The target is a carboxymuconolactone decarboxylase family protein from Lipacirellulaceae.

Target sequence: MPTPEDRREEIRQFQEHYGYDTSYLEDLLDRSPAAFEVFAAARPMTVFRDRLPVEAYSAAAIGVMRETDCGACLQLNLKIAIEAGVDRQLLDRLLVAPDEAPPILQDVLGYARAVHRGETPDAEAAARIEAEYGPEAFAELALSTAGMSIYPNLKRALLKEAACQAGPIDY

Starting nanobody, numbered sequentially along the chain: EVKLVESGGGLVQPGGSLRLSCAASGSSISRYVIGWYRQTPGKQRDLVADIKMNGSIKYGDSVKGRFTISRDNTKNTVYLQMNSLKPEDTAVYYCYGFQYILLFYWGQGTQVTVSS

Here is the predicted structure of the unmutated complex.
């Protein structure tokens, strides 16, 4: 069982790796190591991707994070996508000119945005996504999209949204 | 979830070489940032080297030029070639992997001792 000190070390390593402000995670851990462990146990749902292509996963992440006022969250997810091997030109397109991205990824981006906003996604777009990737990948998309909202929502719940300030997006 | 097992540690004289291996099971190493940290007693763990999923590599400043990390996806194994070893390199070396935000996996560690 990881100790709180083990968790603090992991947070430090992650912060150094991405330059990401982890103060909300430190705050959670300081207030309640037990609550932190519940959060830690939920983290796998945010990354499970067996059938879902990484490009679709990344489009969903962009869809969620663009909806927030959190430049740090968006930058982190772009860095993660680059490390996962997603083409930079595709990421640039999804950010700046989404109408020029592949239509299926436009559907994924809009799907994820709607889910994060608490809105029902467009049923025809969802059907196209499932037809393209299959039912297993669609379930993975649904699960990971819901999980991605944990991070900006947790920042907001802990009153740590000030840590979302970032300069120009650099990835 | 990935399980990581290190091997290859031991006692070596200054100027010598060792090769550490980290065998992974349960998941493909191609899905992780994966590499090595080391820890001396009473100190924080220091980055030695890692490989990102896209193949890019980062080394800690104190080992750059002397250590080489590599990955063999067909054997699901990461290697650390350590050359020109110094007494300061004495530590427990941990294989590690992580995904996304704070999803870390650690090996049990392997001791490397550099002494006359």
């Amino acid at each position: 069982m990881p100790t709180p000190e083990d968790r603090r070390e992991e947070i430090r390593q992650f912060q150094e790796h991405y330059g990401y402000d982890t103060s909300y995670l430190e705050d959670l851990l300081d207030r309640s190591p037990a609550a932190f462990e519940v959060f830690a146990a939920a983290r796998p749902m945010t990354v499970f991707r067996d059938r879902l292509p990484v490009e679709a996963y990344s489009a969903a992440a962009i869809g969620v994070m663009r909806e927030t006022d959190c430049g740090a969250c968006l930058q982190l997810n772009l860095k993660i996508a680059i490390e996962a091997g997603v083409d930079r030109q595709l990421l640039d397109r999804l950010l700046v000119a989404p109408d020029e991205a592949p239509p299926i990824l436009q559907d994924v981006l809009g799907y994820a945005r709607a889910v994060h906003r608490g809105e029902t996604p467009d049923a025809e777009a969802a059907a196209r996504i499932e037809a393209e990737y299959g039912p297993e990948a669609f379930a993975e998309l649904a699960l990971s999209t819901a999980g991605m909202s944990i991070y900006p929502n947790l920042k907001r719940a802990l009153l740590k949204e000030a840590a979302c300030q970032a300069g120009p997006i650099d990835y | 979830e990935v399980k990581l097992v290190e091997s290859g540690g031991g006692l070596v004289q200054p100027g010598g070489s060792l090769r550490l291996s980290c065998a992974a099971s349960g998941s493909s190493i191609s899905r992780y940032v994966i590499g090595w940290y080391r820890q001396t007693p009473g100190k924080q763990r220091d980055l030695v080297a890692d490989i990102k999923m896209n193949g890019s590599i980062k080394y800690g400043d104190s080992v750059k030029g002397r250590f080489t990390i590599s990955r063999d996806n067909t054997k699901n194994t990461v290697y650390l070639q350590m050359n020109s070893l110094k007494p300061e390199d004495t530590a427990v070396y941990y294989c590690y992997g992580f995904q996304y935000i704070l999803l870390f996996y650690w090996g049990q560690g392997t001791q490397v001792t550099v002494s006359s």

The structures and binding effects described here, however plausible, are computed predictions rather than measurements.

## Step 1: Phe98 to Trp

Changing the binder's Phe98 to Trp, in CDR3, makes it far less likely to bind, by the model. Phe98 rests against the target's Phe14, His17 and Tyr18, whereas the variant cannot be placed reliably. The larger ring may not fit. The starting design remains the template, the best design so far.

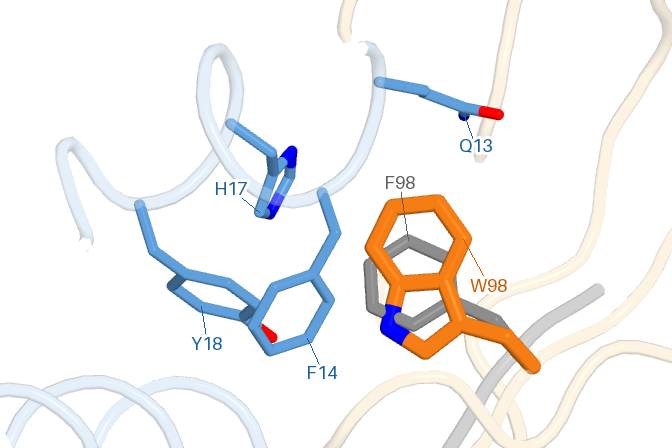
Phe98 to Trp, with the old side chain gray, the new one orange, and target Gln13, Phe14, His17 and Tyr18 blue. Here and below, any dashes link polar atoms that lie close in one sampled model; some don't hold up in repeat predictions, and the text doesn't count them.

## Step 2: Met53 to Tyr

With Met53 to Tyr, in CDR2, predicted binding is much less likely. Methionine lies against target Glu83 and Ala84, and its backbone hydrogen-bonds to that of Glu83. The variant has no dependable bound structure, perhaps because a rigid, bulky ring suits this spot poorly.

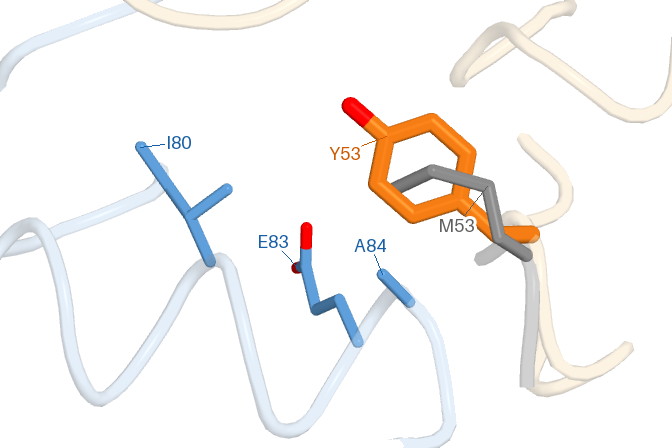
Met53 to Tyr, beside target Ile80, Glu83 and Ala84.

## Step 3: Lys52 to Ser

Lys52 to Ser, in CDR2, leaves the design less likely to bind, by the model. Serine keeps lysine's contact with target Glu83 and adds a hydrogen bond to it. However, binder Met53 and Arg45 lose their backbone hydrogen bonds to target Glu83 and Arg12, respectively, which may outweigh the gain.

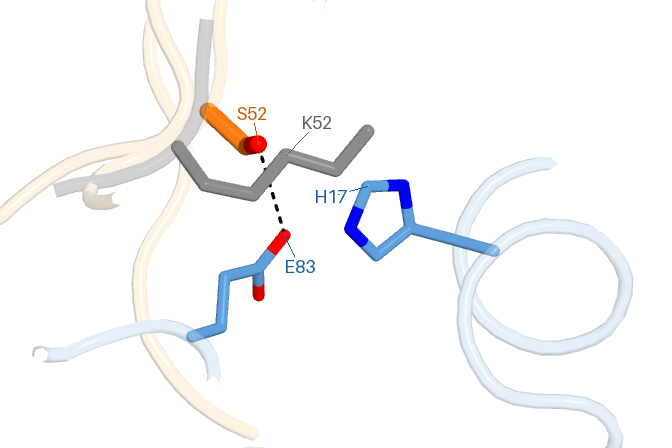
Lys52 to Ser, with target His17 and Glu83.

## Step 4: Ile101 to Val

The model rates binding less likely after Ile101 to Val, in CDR3. Isoleucine sits among the target's hydrophobic Phe14, Leu76 and Tyr151. With valine, a methyl group smaller, the binder's placement becomes uncertain, suggesting that this template depends on that packing.

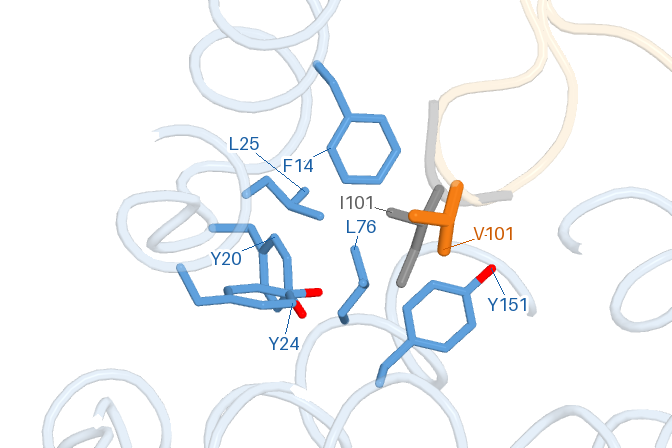
Ile101 to Val, among target residues including Phe14, Leu76 and Tyr151.

## Step 5: Met53 to Arg

Met53 to Arg lowers the predicted likelihood of binding. Arginine forms a salt bridge with target Glu83 and a hydrogen bond to Tyr18, but gives up the Ala84 contact and the backbone bond to Glu83. Binder Asn54 also loses its bond to target Ile82. These backbone interactions may matter more than an added charge pair.

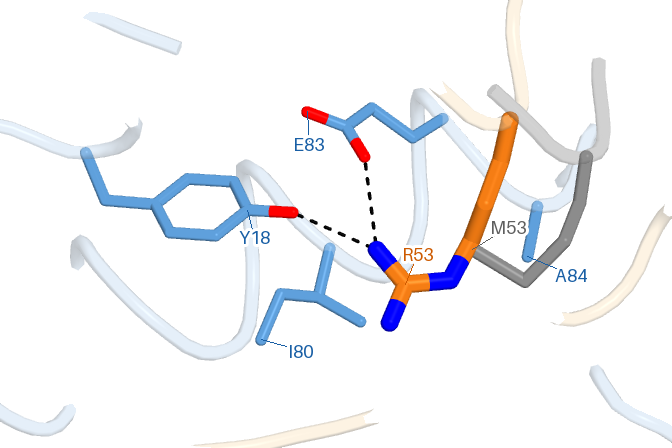
Met53 to Arg, near target Tyr18, Glu83 and Ala84.

## Step 6: Ile101 to Phe

After Ile101 to Phe, the design is about as likely to bind as before, by the model. The ring keeps isoleucine's partners and also reaches target Tyr20, Leu25 and Phe39. Meanwhile, binder Tyr100 loses its hold on target Asn77 and Tyr151, so gain and loss may cancel. The template keeps isoleucine.

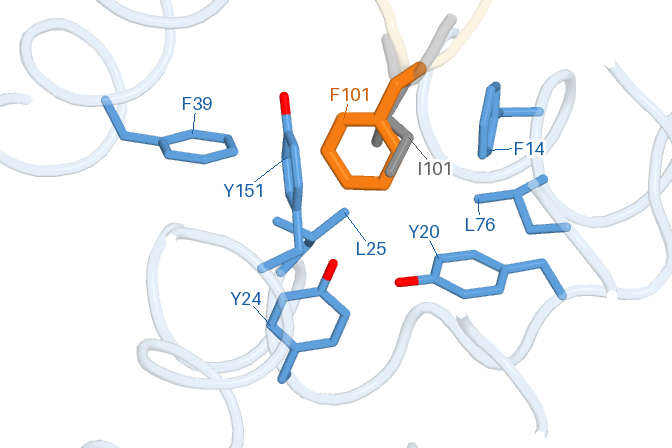
Ile101 to Phe, with target Phe14, Tyr20, Leu25, Phe39, Leu76 and Tyr151.

## Step 7: Tyr100 to Leu

Tyr100 to Leu, in CDR3, makes modelled binding far less likely. Tyrosine contacts target Thr46, Val47, Ile80 and Tyr151 and hydrogen-bonds to Asn77. The variant yields no trustworthy complex, plausibly because leucine has neither the ring's reach nor its hydroxyl.

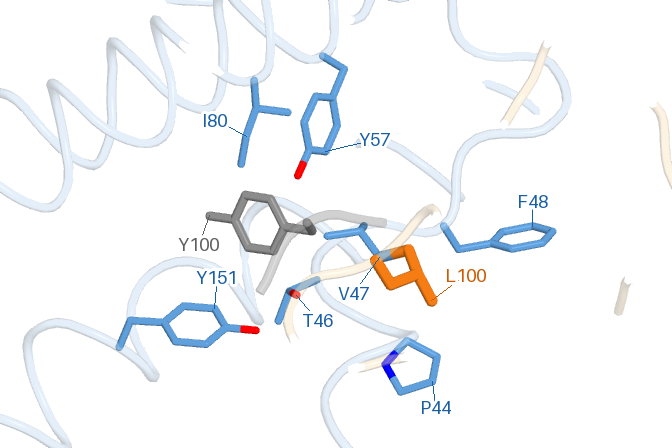
Tyr100 to Leu, near target Thr46, Val47, Ile80 and Tyr151.

## Step 8: Lys58 to Asn

A binder carrying Lys58 to Asn, in CDR2, is much less likely to bind, by the model. Lysine only grazes target Glu16, yet the variant cannot be positioned with confidence. So slight a contact does not explain the drop.

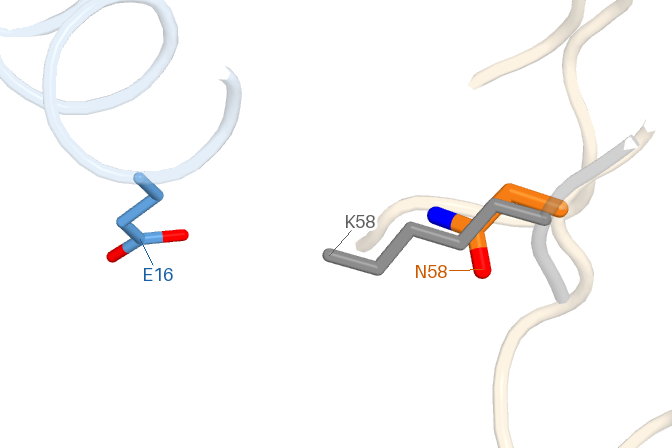
Lys58 to Asn, beside target Glu16.

## Step 9: Leu103 to Arg

Leu103 to Arg, in CDR3, sharply reduces the computed likelihood of binding. Leucine leans on target Pro44, while the variant's placement is unresolved. A long, positive side chain may be unwelcome beside that nonpolar surface and the target's Arg43.

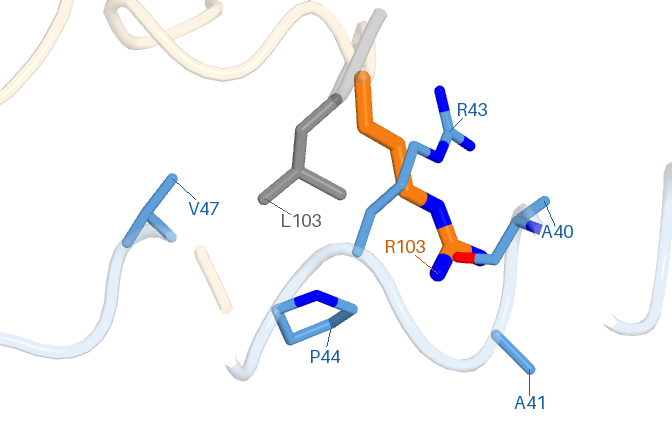
Leu103 to Arg, overlaid on the template's pose, with target Arg43, Pro44 and Val47.

## Step 10: Lys58 to Arg

By the model, Lys58 to Arg makes binding far less likely. The template's faint contact with target Glu16 again gives way to an uncertain complex. Arginine keeps the positive charge, so charge loss cannot account for both results here, and the cause remains unclear.

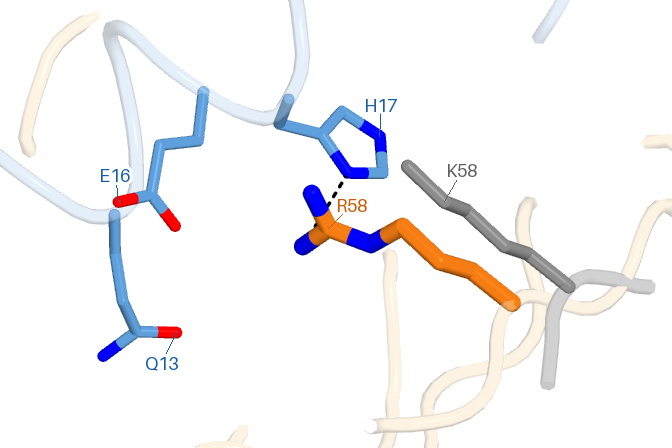
Lys58 to Arg, with target Gln13, Glu16 and His17.

## Step 11: Phe98 to Leu

With Phe98 to Leu, the design is far more likely to bind, by the model. Leucine keeps the contact with target Phe14 and drops those with His17 and Tyr18. Together with the tryptophan result, this suggests a tight space where a smaller hydrophobic residue fits better despite touching less. Leu98 enters the template.

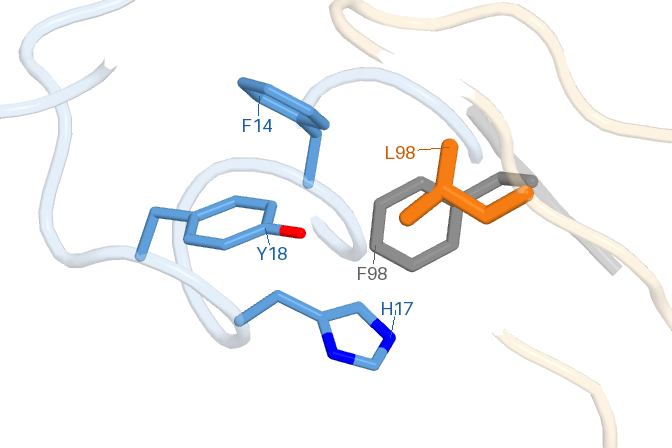
Phe98 to Leu, beside target Phe14, His17 and Tyr18.

## Step 12: Met53 to Pro

Met53 to Pro leaves the predicted likelihood of binding essentially unchanged. Proline, which has no backbone NH, keeps the contact with target Ala84 but loses the packing and backbone bond with Glu83. That bond alone therefore seems dispensable in this template, which retains methionine.

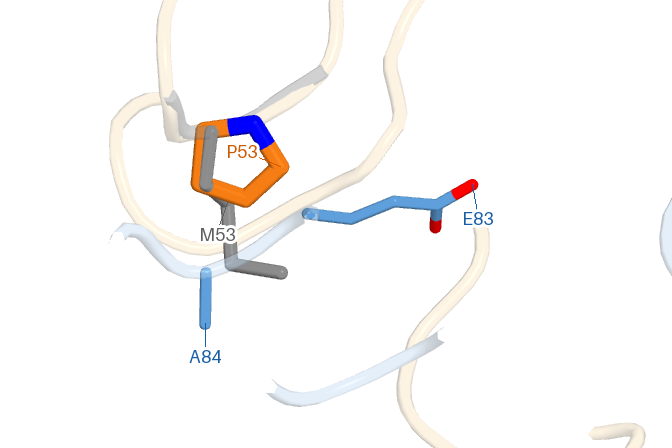
Met53 to Pro, with target Glu83 and Ala84.

## Step 13: Asp50 to Asn

Asp50 to Asn, in CDR2, makes the design more likely to bind, by the model. Both residues merely brush target His17, so the contacts offer no explanation. Possibly a neutral amide is easier than a charge to shield from water. Asn50 is carried forward with Leu98.

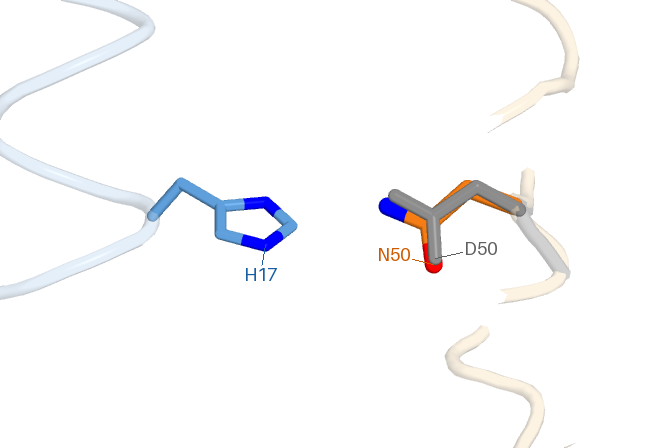
Asp50 to Asn, near target His17.

## Step 14: Leu103 to Val

The model finds binding more likely with Leu103 to Val. In this template leucine touches target Arg43, Pro44 and Val47, and valine gives up Pro44. Binder Tyr100 now reaches target Tyr57 and Met148, and binder Ile101 gains a backbone hydrogen bond to target Tyr151. The shorter side chain may let CDR3 settle closer. Val103 joins the template.

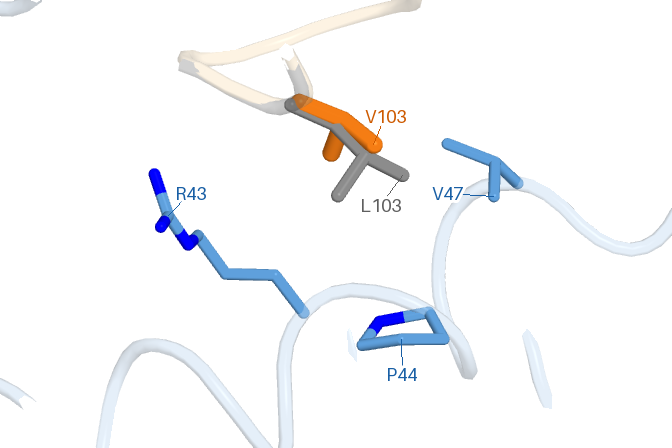
Leu103 to Val, with target Arg43, Pro44 and Val47.

## Step 15: Tyr100 to Asn

Tyr100 to Asn gives a design predicted to be less likely to bind. Asparagine still touches target Val47 and Ile80 and hydrogen-bonds to Tyr57, but loses Thr46, Asn77, Met148 and Tyr151. Binder Ile101 also loses its backbone bond. A small polar group apparently cannot replace the ring.

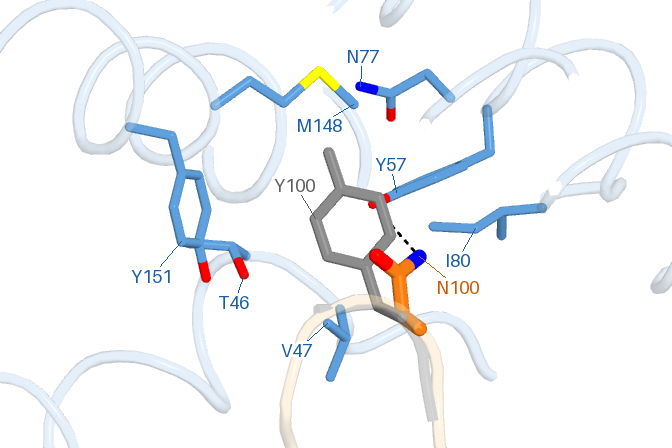
Tyr100 to Asn, among target Val47, Tyr57, Asn77, Ile80, Met148 and Tyr151.

## Step 16: Asn54 to Lys

After Asn54 to Lys, in CDR2, binding is much less likely, by the model. Lysine keeps the backbone bond to target Glu83, but packs against Gly85 instead of Glu83 and loses the hydrogen bond to Ile82's backbone. Binder Met53 loses its backbone bond too. As in step 5, disturbing both neighbors together appears costly.

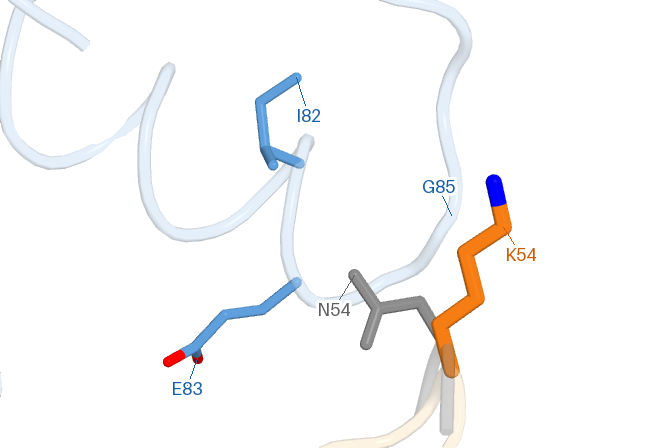
Asn54 to Lys, beside target Ile82, Glu83 and Gly85.

## Step 17: Ile101 to Val

On the current template, Ile101 to Val leaves modelled binding about equally likely. Valine loses target Leu76 but keeps Phe14, Tyr151 and the backbone bond to Tyr151. The contrast with step 4 suggests that the intervening substitutions make the loop more tolerant. The template keeps isoleucine.

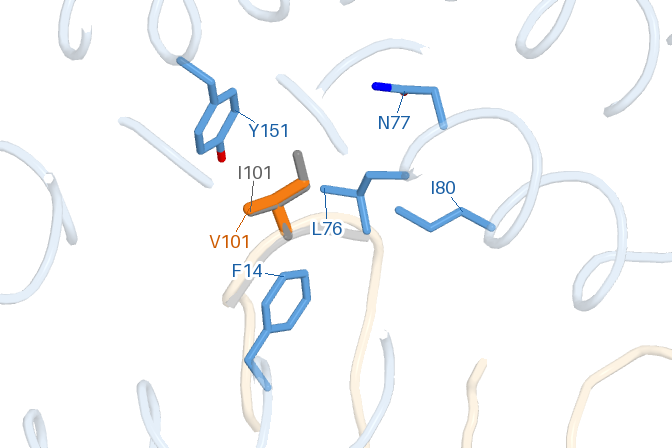
Ile101 to Val, near target Phe14, Leu76 and Tyr151.

## Step 18: Tyr100 to Glu

Tyr100 to Glu makes the design less likely to bind, by the model. Glutamate keeps target Val47, Tyr57 and Ile80 and forms a salt bridge with Arg49. It loses tyrosine's other partners, including Asn77, and binder Ile101 loses its backbone bond. The charge pair seems a poor exchange for filling this pocket.

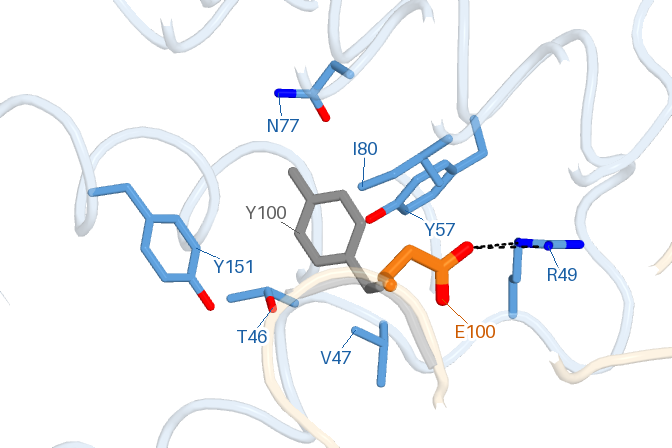
Tyr100 to Glu, with target Val47, Arg49, Tyr57, Asn77 and Ile80.

## The final design and what the target favors

The best design combines Asp50 to Asn, Phe98 to Leu and Leu103 to Val. By the model, it is far more likely to bind than the starting nanobody, and its interface is confidently predicted.

Final sequence: EVKLVESGGGLVQPGGSLRLSCAASGSSISRYVIGWYRQTPGKQRDLVANIKMNGSIKYGDSVKGRFTISRDNTKNTVYLQMNSLKPEDTAVYYCYGLQYILVFYWGQGTQVTVSS

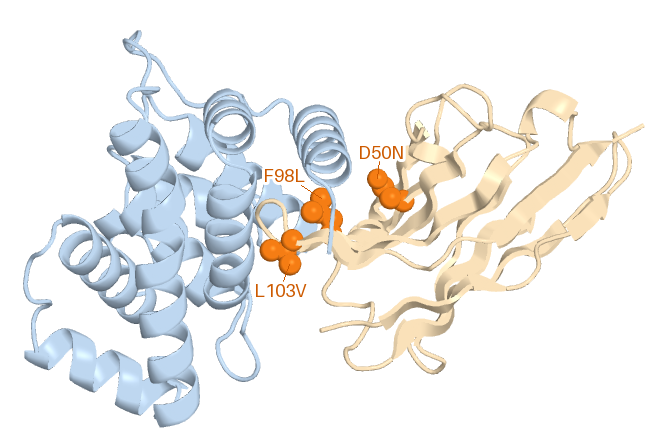
The final complex, with the target pale blue, the binder pale orange, and side chains that differ from the start as orange spheres.

The predictions favor a largely hydrophobic CDR3 against the target's helices. Binder position 100 does best with tyrosine, which offers both a ring and a hydrogen bond to target Asn77. Binder Leu98, Ile101, Leu102 and Phe104 gather around target Phe14. Modest size is preferred at 98 (leucine) and 103 (valine), while 101 accepts other hydrophobic residues in some templates, without gain.

In CDR2, the predictions favor neutral Asn50, lysine at 52 and 58, methionine or proline at 53, and Asn54 bonded to the target's backbone at Ile82 and Glu83. They argue against bulky rings at 53 and 98, arginine at 53, 58 or 103, lysine at 54, and new salt bridges that come at the expense of existing packing and backbone hydrogen bonds.